Nanobody variants against a Gfo/Idh/MocA family protein

An arginine on a β-strand, next to a helix rich in glutamates, is the most distinctive residue of this site on a Gfo/Idh/MocA family protein from Alphaproteobacteria. The target sequence may be just one domain of that protein, and the binder is a 125-residue nanobody (VHH). Every structure and binding outcome here comes from computation, with no measurement behind it.

Target: MTTWGLIGASTIAAEHMIGAFRSNGGQITSVLSADAERAERYAEAHGITRGMTSLEEMLADPGLDAVYISTTNEKHFAQAMAAIAAGKHVLCEKPLATTIGDA

Starting nanobody: QVQLVESGGGLVQTGGSLRLSCAASGRTDSISRIGWFRQAPGKEREFVSSINWSSGRTFYANSVKGRFTISRDNAKNTVYLQMNSLKAEDTAVYYCAALDSKYYFARAAEDYNYWGQGTQVTVSS

This is the structural model for those sequences.
Amino acid sequence: MTTWGLIGASTIAAEHMIGAFRSNGGQITSVLSADAERAERYAEAHGITRGMTSLEEMLADPGLDAVYISTTNEKHFAQAMAAIAAGKHVLCEKPLATTIGDA
Amino acid sequence: QVQLVESGGGLVQTGGSLRLSCAASGRTDSISRIGWFRQAPGKEREFVSSINWSSGRTFYANSVKGRFTISRDNAKNTVYLQMNSLKAEDTAVYYCAALDSKYYFARAAEDYNYWGQGTQVTVSS
Repeated sequence: MTTWGLIGASTIAAEHMIGAFRSNGGQITSVLSADAERAERYAEAHGITRGMTSLEEMLADPGLDAVYISTTNEKHFAQAMAAIAAGKHVLCEKPLATTIGDA
Repeated sequence: QVQLVESGGGLVQTGGSLRLSCAASGRTDSISRIGWFRQAPGKEREFVSSINWSSGRTFYANSVKGRFTISRDNAKNTVYLQMNSLKAEDTAVYYCAALDSKYYFARAAEDYNYWGQGTQVTVSS
């Protein structure tokens, strides 16, 4: 079972990716937003275990396997590099939206 | 350190009401959320309700929605759980818990950092 963290509380993740991860036997344990209230509301709305604002704290979780990045393009590279450095698998929104149908 | 003290538990008949209180003291500026959990004999602690410490935004377990109301009195650093339409299955020890500001939302008991000693609620027919 793959454990996912969502970097970004996006509408695309809500409509498509959360369902896809769960249908493939994955679970989603955290969502990250720079806005604490957005992280809280998103976690509540989608049955996600934790809502948080610290990327460092999310990536420090040894139980986390992978992250899905749905923030703006300016943030993707830094967030992806941090996740890779923490030993996590990375799936980015734009390449992922293109490739999810092929998986 | 945060200290939490519950009160207001007791014996009540099915259909009755109780109001639980959780008084917080100490370093409350590090708290993001106060939650209520309950534990029936032989069962694990289960999430009941929580309230965001600063915004007052609430969240409820499905089993208590419409019957329980969580609220906060900012002046008293106290969180309340108004429990209406009580059922036998609501019988449990009720615990107040505080969530560290590292998480702004959590529903699992193991994520909560500070715990009260509990107050017994018994619902009889």

Numbering runs sequentially along each chain and follows no antibody scheme. Each variant is built on and compared with the template, meaning the best design so far.

Variant 1. Ala108Asn, in CDR3, improves predicted binding. The starting nanobody cannot be placed reliably on the target, whereas this one can. Asn108 only grazes target Thr49, too little contact to explain the gain. The variant becomes the template.

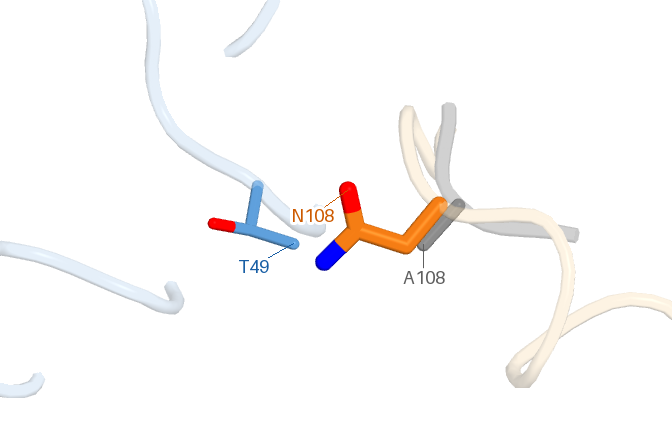
Ala108Asn beside target Thr49, with the old side chain in gray, the new one in orange and target residues in blue. Here and below, any dashes link polar atoms that lie close in one sampled model; the discussion ignores those that don't recur across predictions.

Variant 2. Phe105Tyr, in CDR3, gives a predicted loss. Either ring rests against Glu40, Ala43 and Glu44 of the target helix while the backbone hydrogen-bonds to target Gly51, and tyrosine also reaches target Thr49. Binder Phe59 gains contact with target Glu40, but binder Arg57 loses its salt bridge to target Glu44, and binder Arg107 its hydrogen bonds to the backbone of target Glu44 and Ile48. These losses may outweigh the added packing.

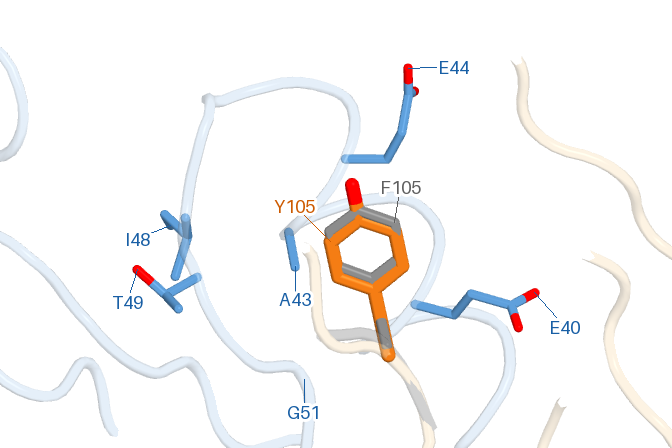
Phe105Tyr with target Glu40, Ala43, Glu44, Thr49 and Gly51.

Variant 3. With Asp111Ala, in CDR3, predicted affinity decreases sharply. Asp111 lies against Arg50, the arginine on the target strand, and forms a salt bridge with it. Alanine has no charge to offer, and the model no longer settles on a binding mode.

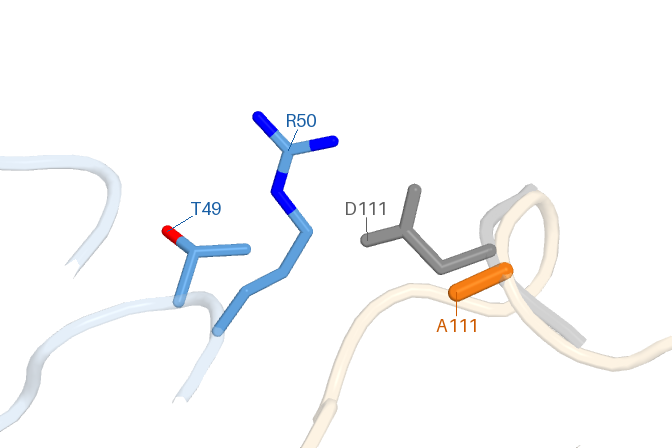
Asp111Ala beside target Thr49 and Arg50.

Variant 4. Asp29Ser in CDR1, with Ser101Lys and Phe105Tyr in CDR3, makes a much better predicted binder. Positions 29 and 101 have no consistent target contact before or after, and Tyr105 keeps the contacts of phenylalanine. Binder Arg57 trades its salt bridge with target Glu44 for one with Glu37, and binder Phe59 meets target Glu40. Binder Asn52 stops packing against target Glu40, and binder Arg107 loses its bond to the target Glu44 backbone.

The first two changes make the nanobody more positive, which might suit the acidic helix. Neither is tested alone, however, and Phe105Tyr by itself was a predicted loss, so no single change can take the credit. All three enter the template.

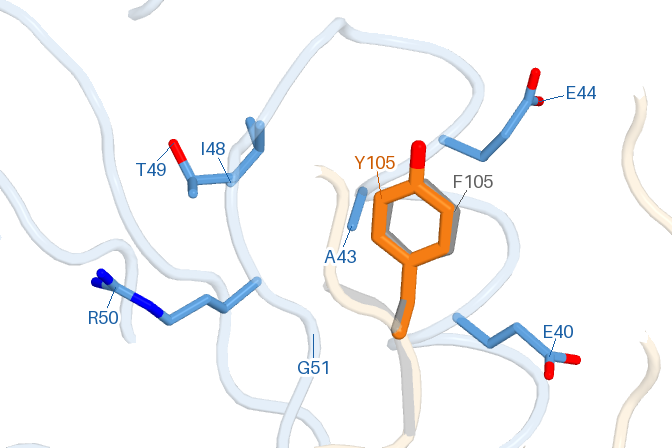
Phe105Tyr, one of this variant's changes, with target Glu40, Ala43, Glu44 and Gly51.

Variant 5. Predicted binding is greatly reduced by Tyr103Arg, in CDR3. The tyrosine lies against target Arg50 and Met52, where a flat ring suits both a guanidinium group and a hydrophobic side chain. Arginine would bring a second positive charge near target Arg50, which may be why no reliable placement emerges.

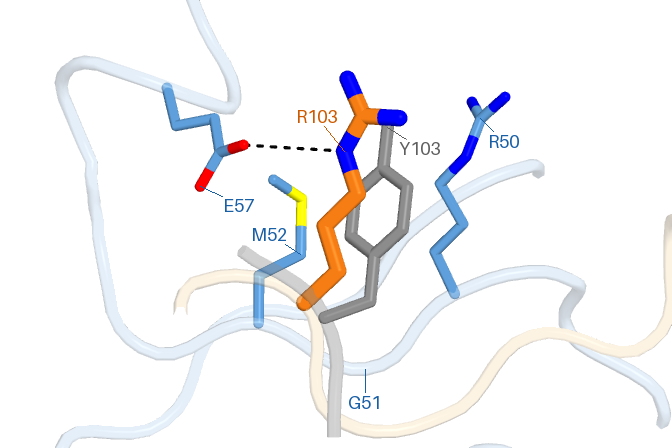
Tyr103Arg with target Arg50, Gly51, Met52 and Glu57.

Variant 6. Tyr105Met yields a poorer predicted binder. Methionine keeps the backbone bond to target Gly51 and the contacts with target Glu40 and Ala43, but drops Glu44. Binder Phe59 leaves target Glu40, and new bonds from binder Arg107 to the backbone of target Ala43 and Ile48 do not compensate. A flexible chain seems to cover the helix less well than the ring.

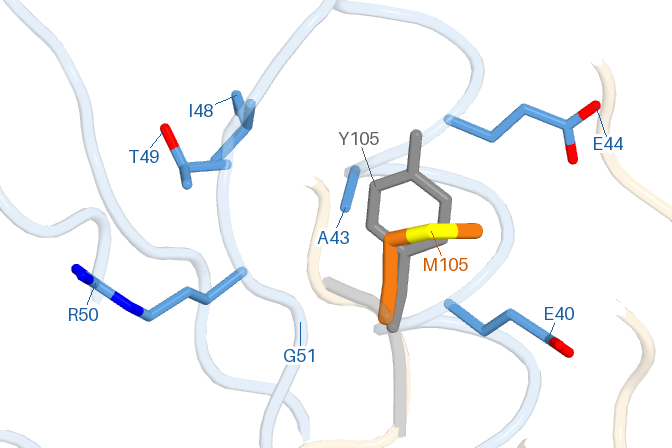
Tyr105Met with target Glu40, Ala43, Glu44 and Gly51.

Variant 7. Asp111Leu brings a large predicted loss. Leucine is roughly the shape of aspartate but cannot form the salt bridge to target Arg50, and the docking becomes uncertain. Hydrophobic bulk appears to be no substitute for charge.

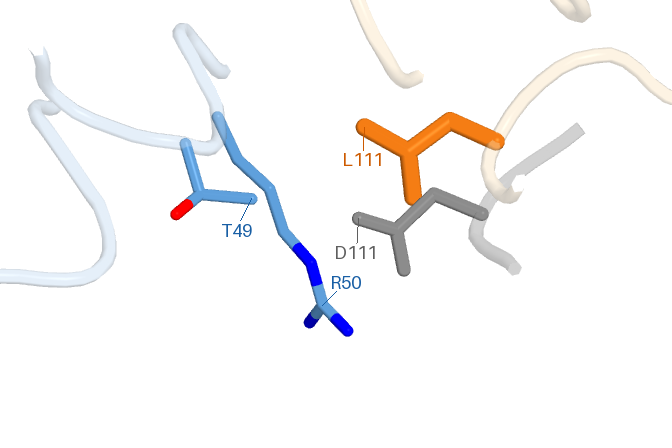
Asp111Leu next to target Thr49 and Arg50.

Variant 8. For Lys102Phe, in CDR3, predicted affinity decreases steeply. Lys102 rests against target Glu57, a compatible neighbor for a positive side chain, although no salt bridge is modelled. Phenylalanine leaves the complex without a dependable arrangement, perhaps because it is rigid and uncharged.

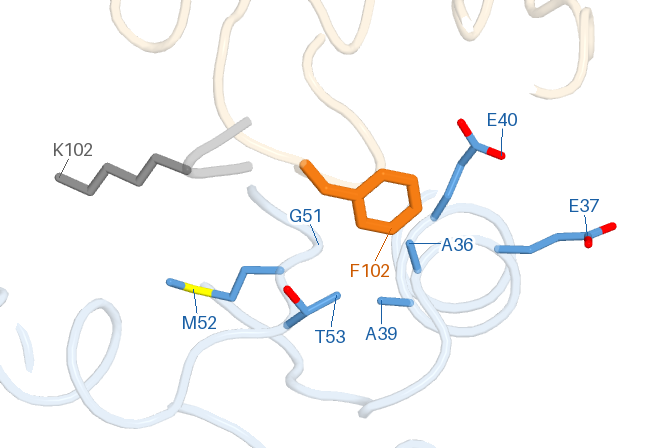
Lys102Phe laid onto the template's pose, with target Ala36, Glu37, Glu40, Met52 and Thr53.

Variant 9. Asn52Asp and Arg57Asn in CDR2, together with Tyr105Asp, strongly reduce predicted binding. In the template, binder Asn52 hydrogen-bonds to target Glu40, binder Arg57 forms salt bridges with target Glu37 and Glu40, and Tyr105 covers the helix. The variant has no trustworthy placement. Adding two carboxylates and removing a positive charge plausibly repels this acidic surface, but the effects cannot be separated.

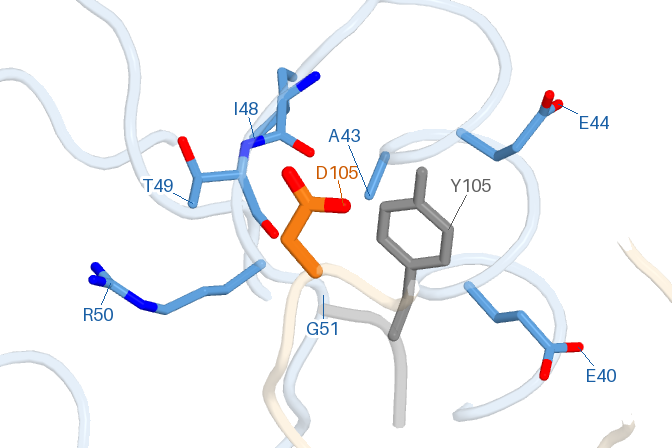
Tyr105Asp laid onto the template's pose, with target Glu40, Ala43, Glu44 and Gly51.

Variant 10. Asp111Asn makes a far poorer predicted binder. Asparagine preserves the size and much of the hydrogen-bonding ability of aspartate, yet no clear binding mode survives. Taken with alanine and leucine, this points to the negative charge facing target Arg50 as the feature that matters.

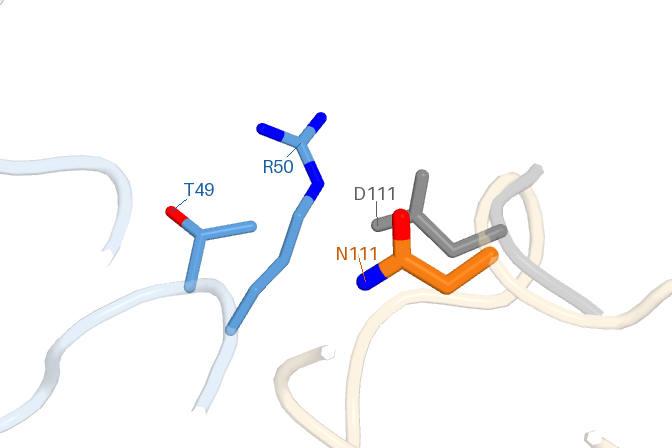
Asp111Asn laid onto the template's pose, beside target Thr49 and Arg50.

Variant 11. Predicted affinity decreases with Arg107Thr, in CDR3. The backbone hydrogen bond to target Thr49 persists, but the shorter side chain neither packs against that residue nor bonds to the backbone of target Gly47. Binder Asn108 now leans on target Thr49, and binder Arg57 swaps its salt bridges with target Glu37 and Glu40 for one with Glu44. Arginine's reach probably helps secure this target loop.

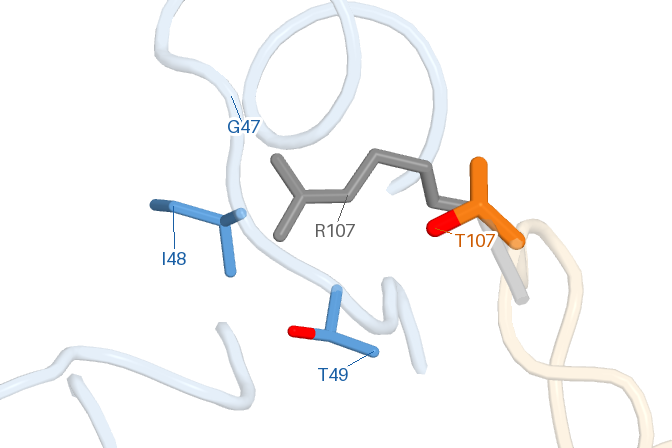
Arg107Thr with target Gly47, Ile48 and Thr49.

Variant 12. Tyr105Gln results in a heavy predicted loss. The ring that covers target Glu40, Ala43 and Glu44 gives way to a flexible amide, and the nanobody can no longer be placed with confidence. Methionine is similar in length and retained a pose, which suggests that this spot needs nonpolar surface.

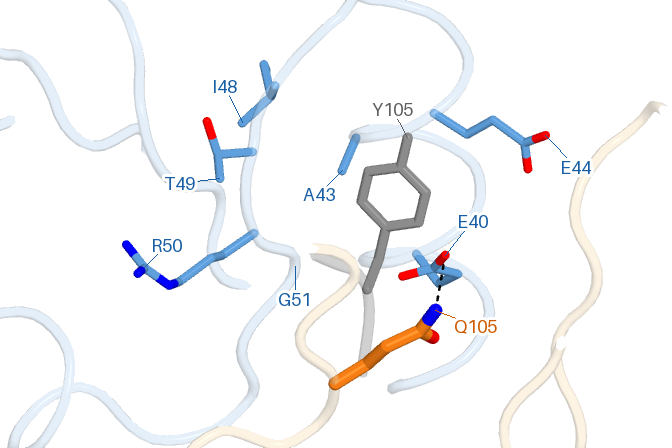
Tyr105Gln with target Glu40, Ala43, Glu44 and Gly51.

Variant 13. Arg57Tyr, in CDR2, produces a predicted gain. The arginine forms salt bridges with target Glu37 and Glu40, but also sits close to the like charge of target Arg41. Tyrosine gives up both bridges and keeps the packing against target Arg41. Relief of repulsion, with a ring against that arginine, may be worth more than the lost ion pairs. This variant becomes the template.

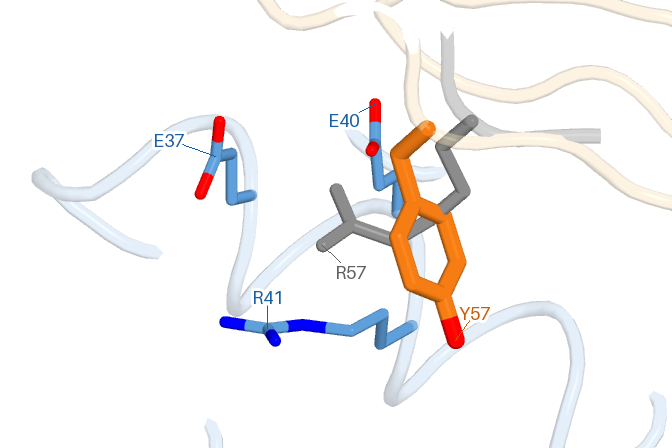
Arg57Tyr with target Glu37, Glu40 and Arg41.

Variant 14. With Tyr105Trp, predicted binding is greatly reduced. In this template Tyr105 contacts target Glu40, Ala43, Glu44, Thr49 and Arg50. Tryptophan keeps all but Thr49, and the backbone bond to target Gly51 remains. So small a difference hardly explains the size of the loss, though the larger ring may fit poorly between helix and strand.

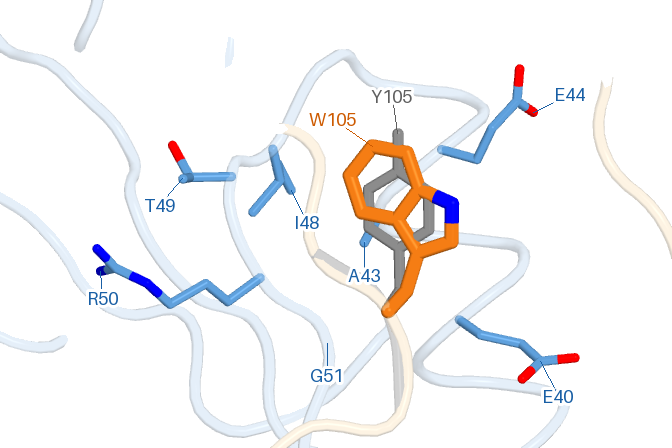
Tyr105Trp with target Glu40, Ala43, Glu44, Thr49, Arg50 and Gly51.

Variant 15. Combining Asn52Tyr and Tyr57Gln in CDR2 with Ala106Asp in CDR3 causes a large predicted loss. The changes replace the asparagine bonded to target Glu40, remove the ring against target Arg41 and put a charge where alanine just brushes target Thr49. No stable placement is found, and any of the three could be responsible.

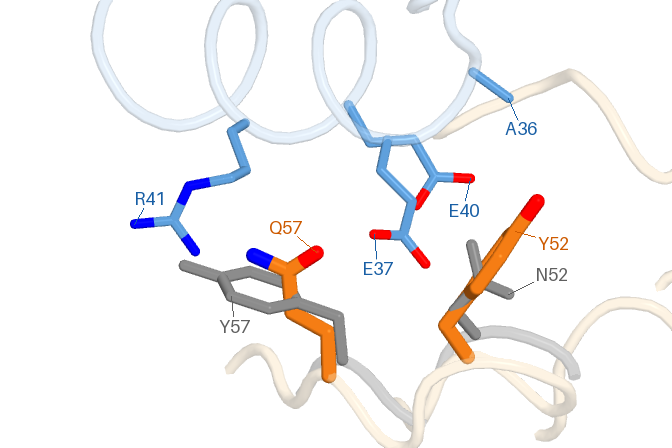
Asn52Tyr and Tyr57Gln with target Ala36, Glu37, Glu40 and Arg41.

Variant 16. Tyr57Arg, Tyr105Ser and Asn108His together make a much poorer predicted binder. Arginine would again lie near target Arg41, serine lacks the ring that spans helix and strand, and histidine replaces a marginal contact with target Thr49. The binding mode becomes uncertain. Earlier templates docked with Arg57, so losing Tyr105 is a plausible cause, but it is not isolated.

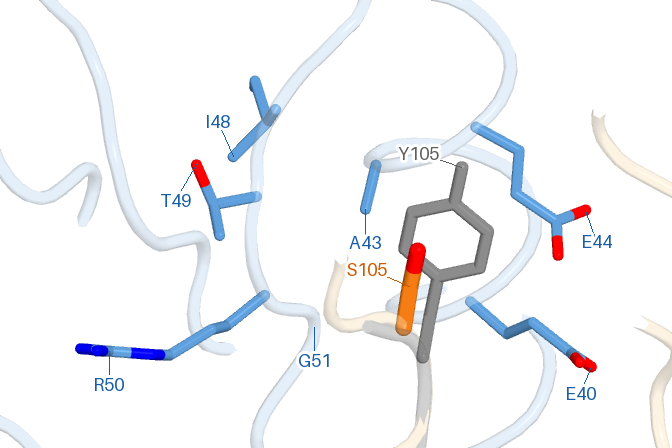
Tyr105Ser with target Glu40, Ala43, Glu44, Thr49, Arg50 and Gly51.

The best design is variant 13, which carries Asp29Ser, Arg57Tyr, Ser101Lys, Phe105Tyr and Ala108Asn. Its predicted binding is much improved over the start, and its interface is modelled with confidence.

Final nanobody: QVQLVESGGGLVQTGGSLRLSCAASGRTSSISRIGWFRQAPGKEREFVSSINWSSGYTFYANSVKGRFTISRDNAKNTVYLQMNSLKAEDTAVYYCAALDKKYYYARNAEDYNYWGQGTQVTVSS

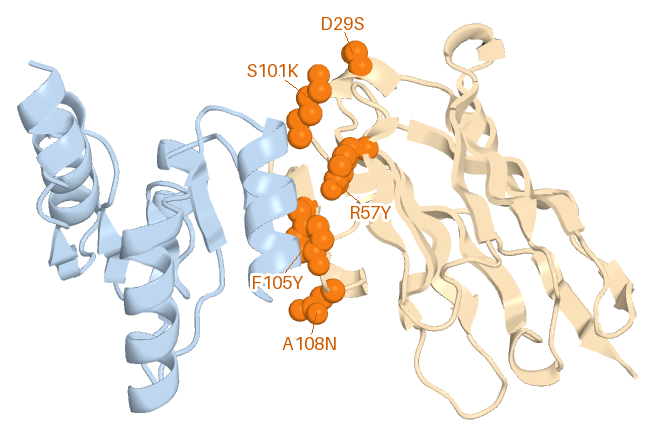
The whole final complex, with the target in pale blue, the binder in pale orange and the side chains that differ from the start as orange spheres.

The predictions favor a binder whose CDR3 pairs with the target backbone, through Tyr104 and Tyr105 to target Gly51 and through Arg107 to target Thr49. Around target Arg50 they favor a carboxylate at binder position 111 and an aromatic ring at 103. Position 105 does best with a single ring between helix and strand, tyrosine in the final design. Lysine is preferred to phenylalanine at 102, and arginine to threonine at 107.

On the helix, the model has binder Arg33 and Asn52 bonding to target Glu40, binder Ser55 bonding to target Glu37, and binder Phe59 lying over target Glu40 and Glu44. At binder position 57, tyrosine suits target Arg41 better than arginine does. The predictions argue against a neutral residue at 111, a positive charge at 103, and flexible or oversized side chains at 105.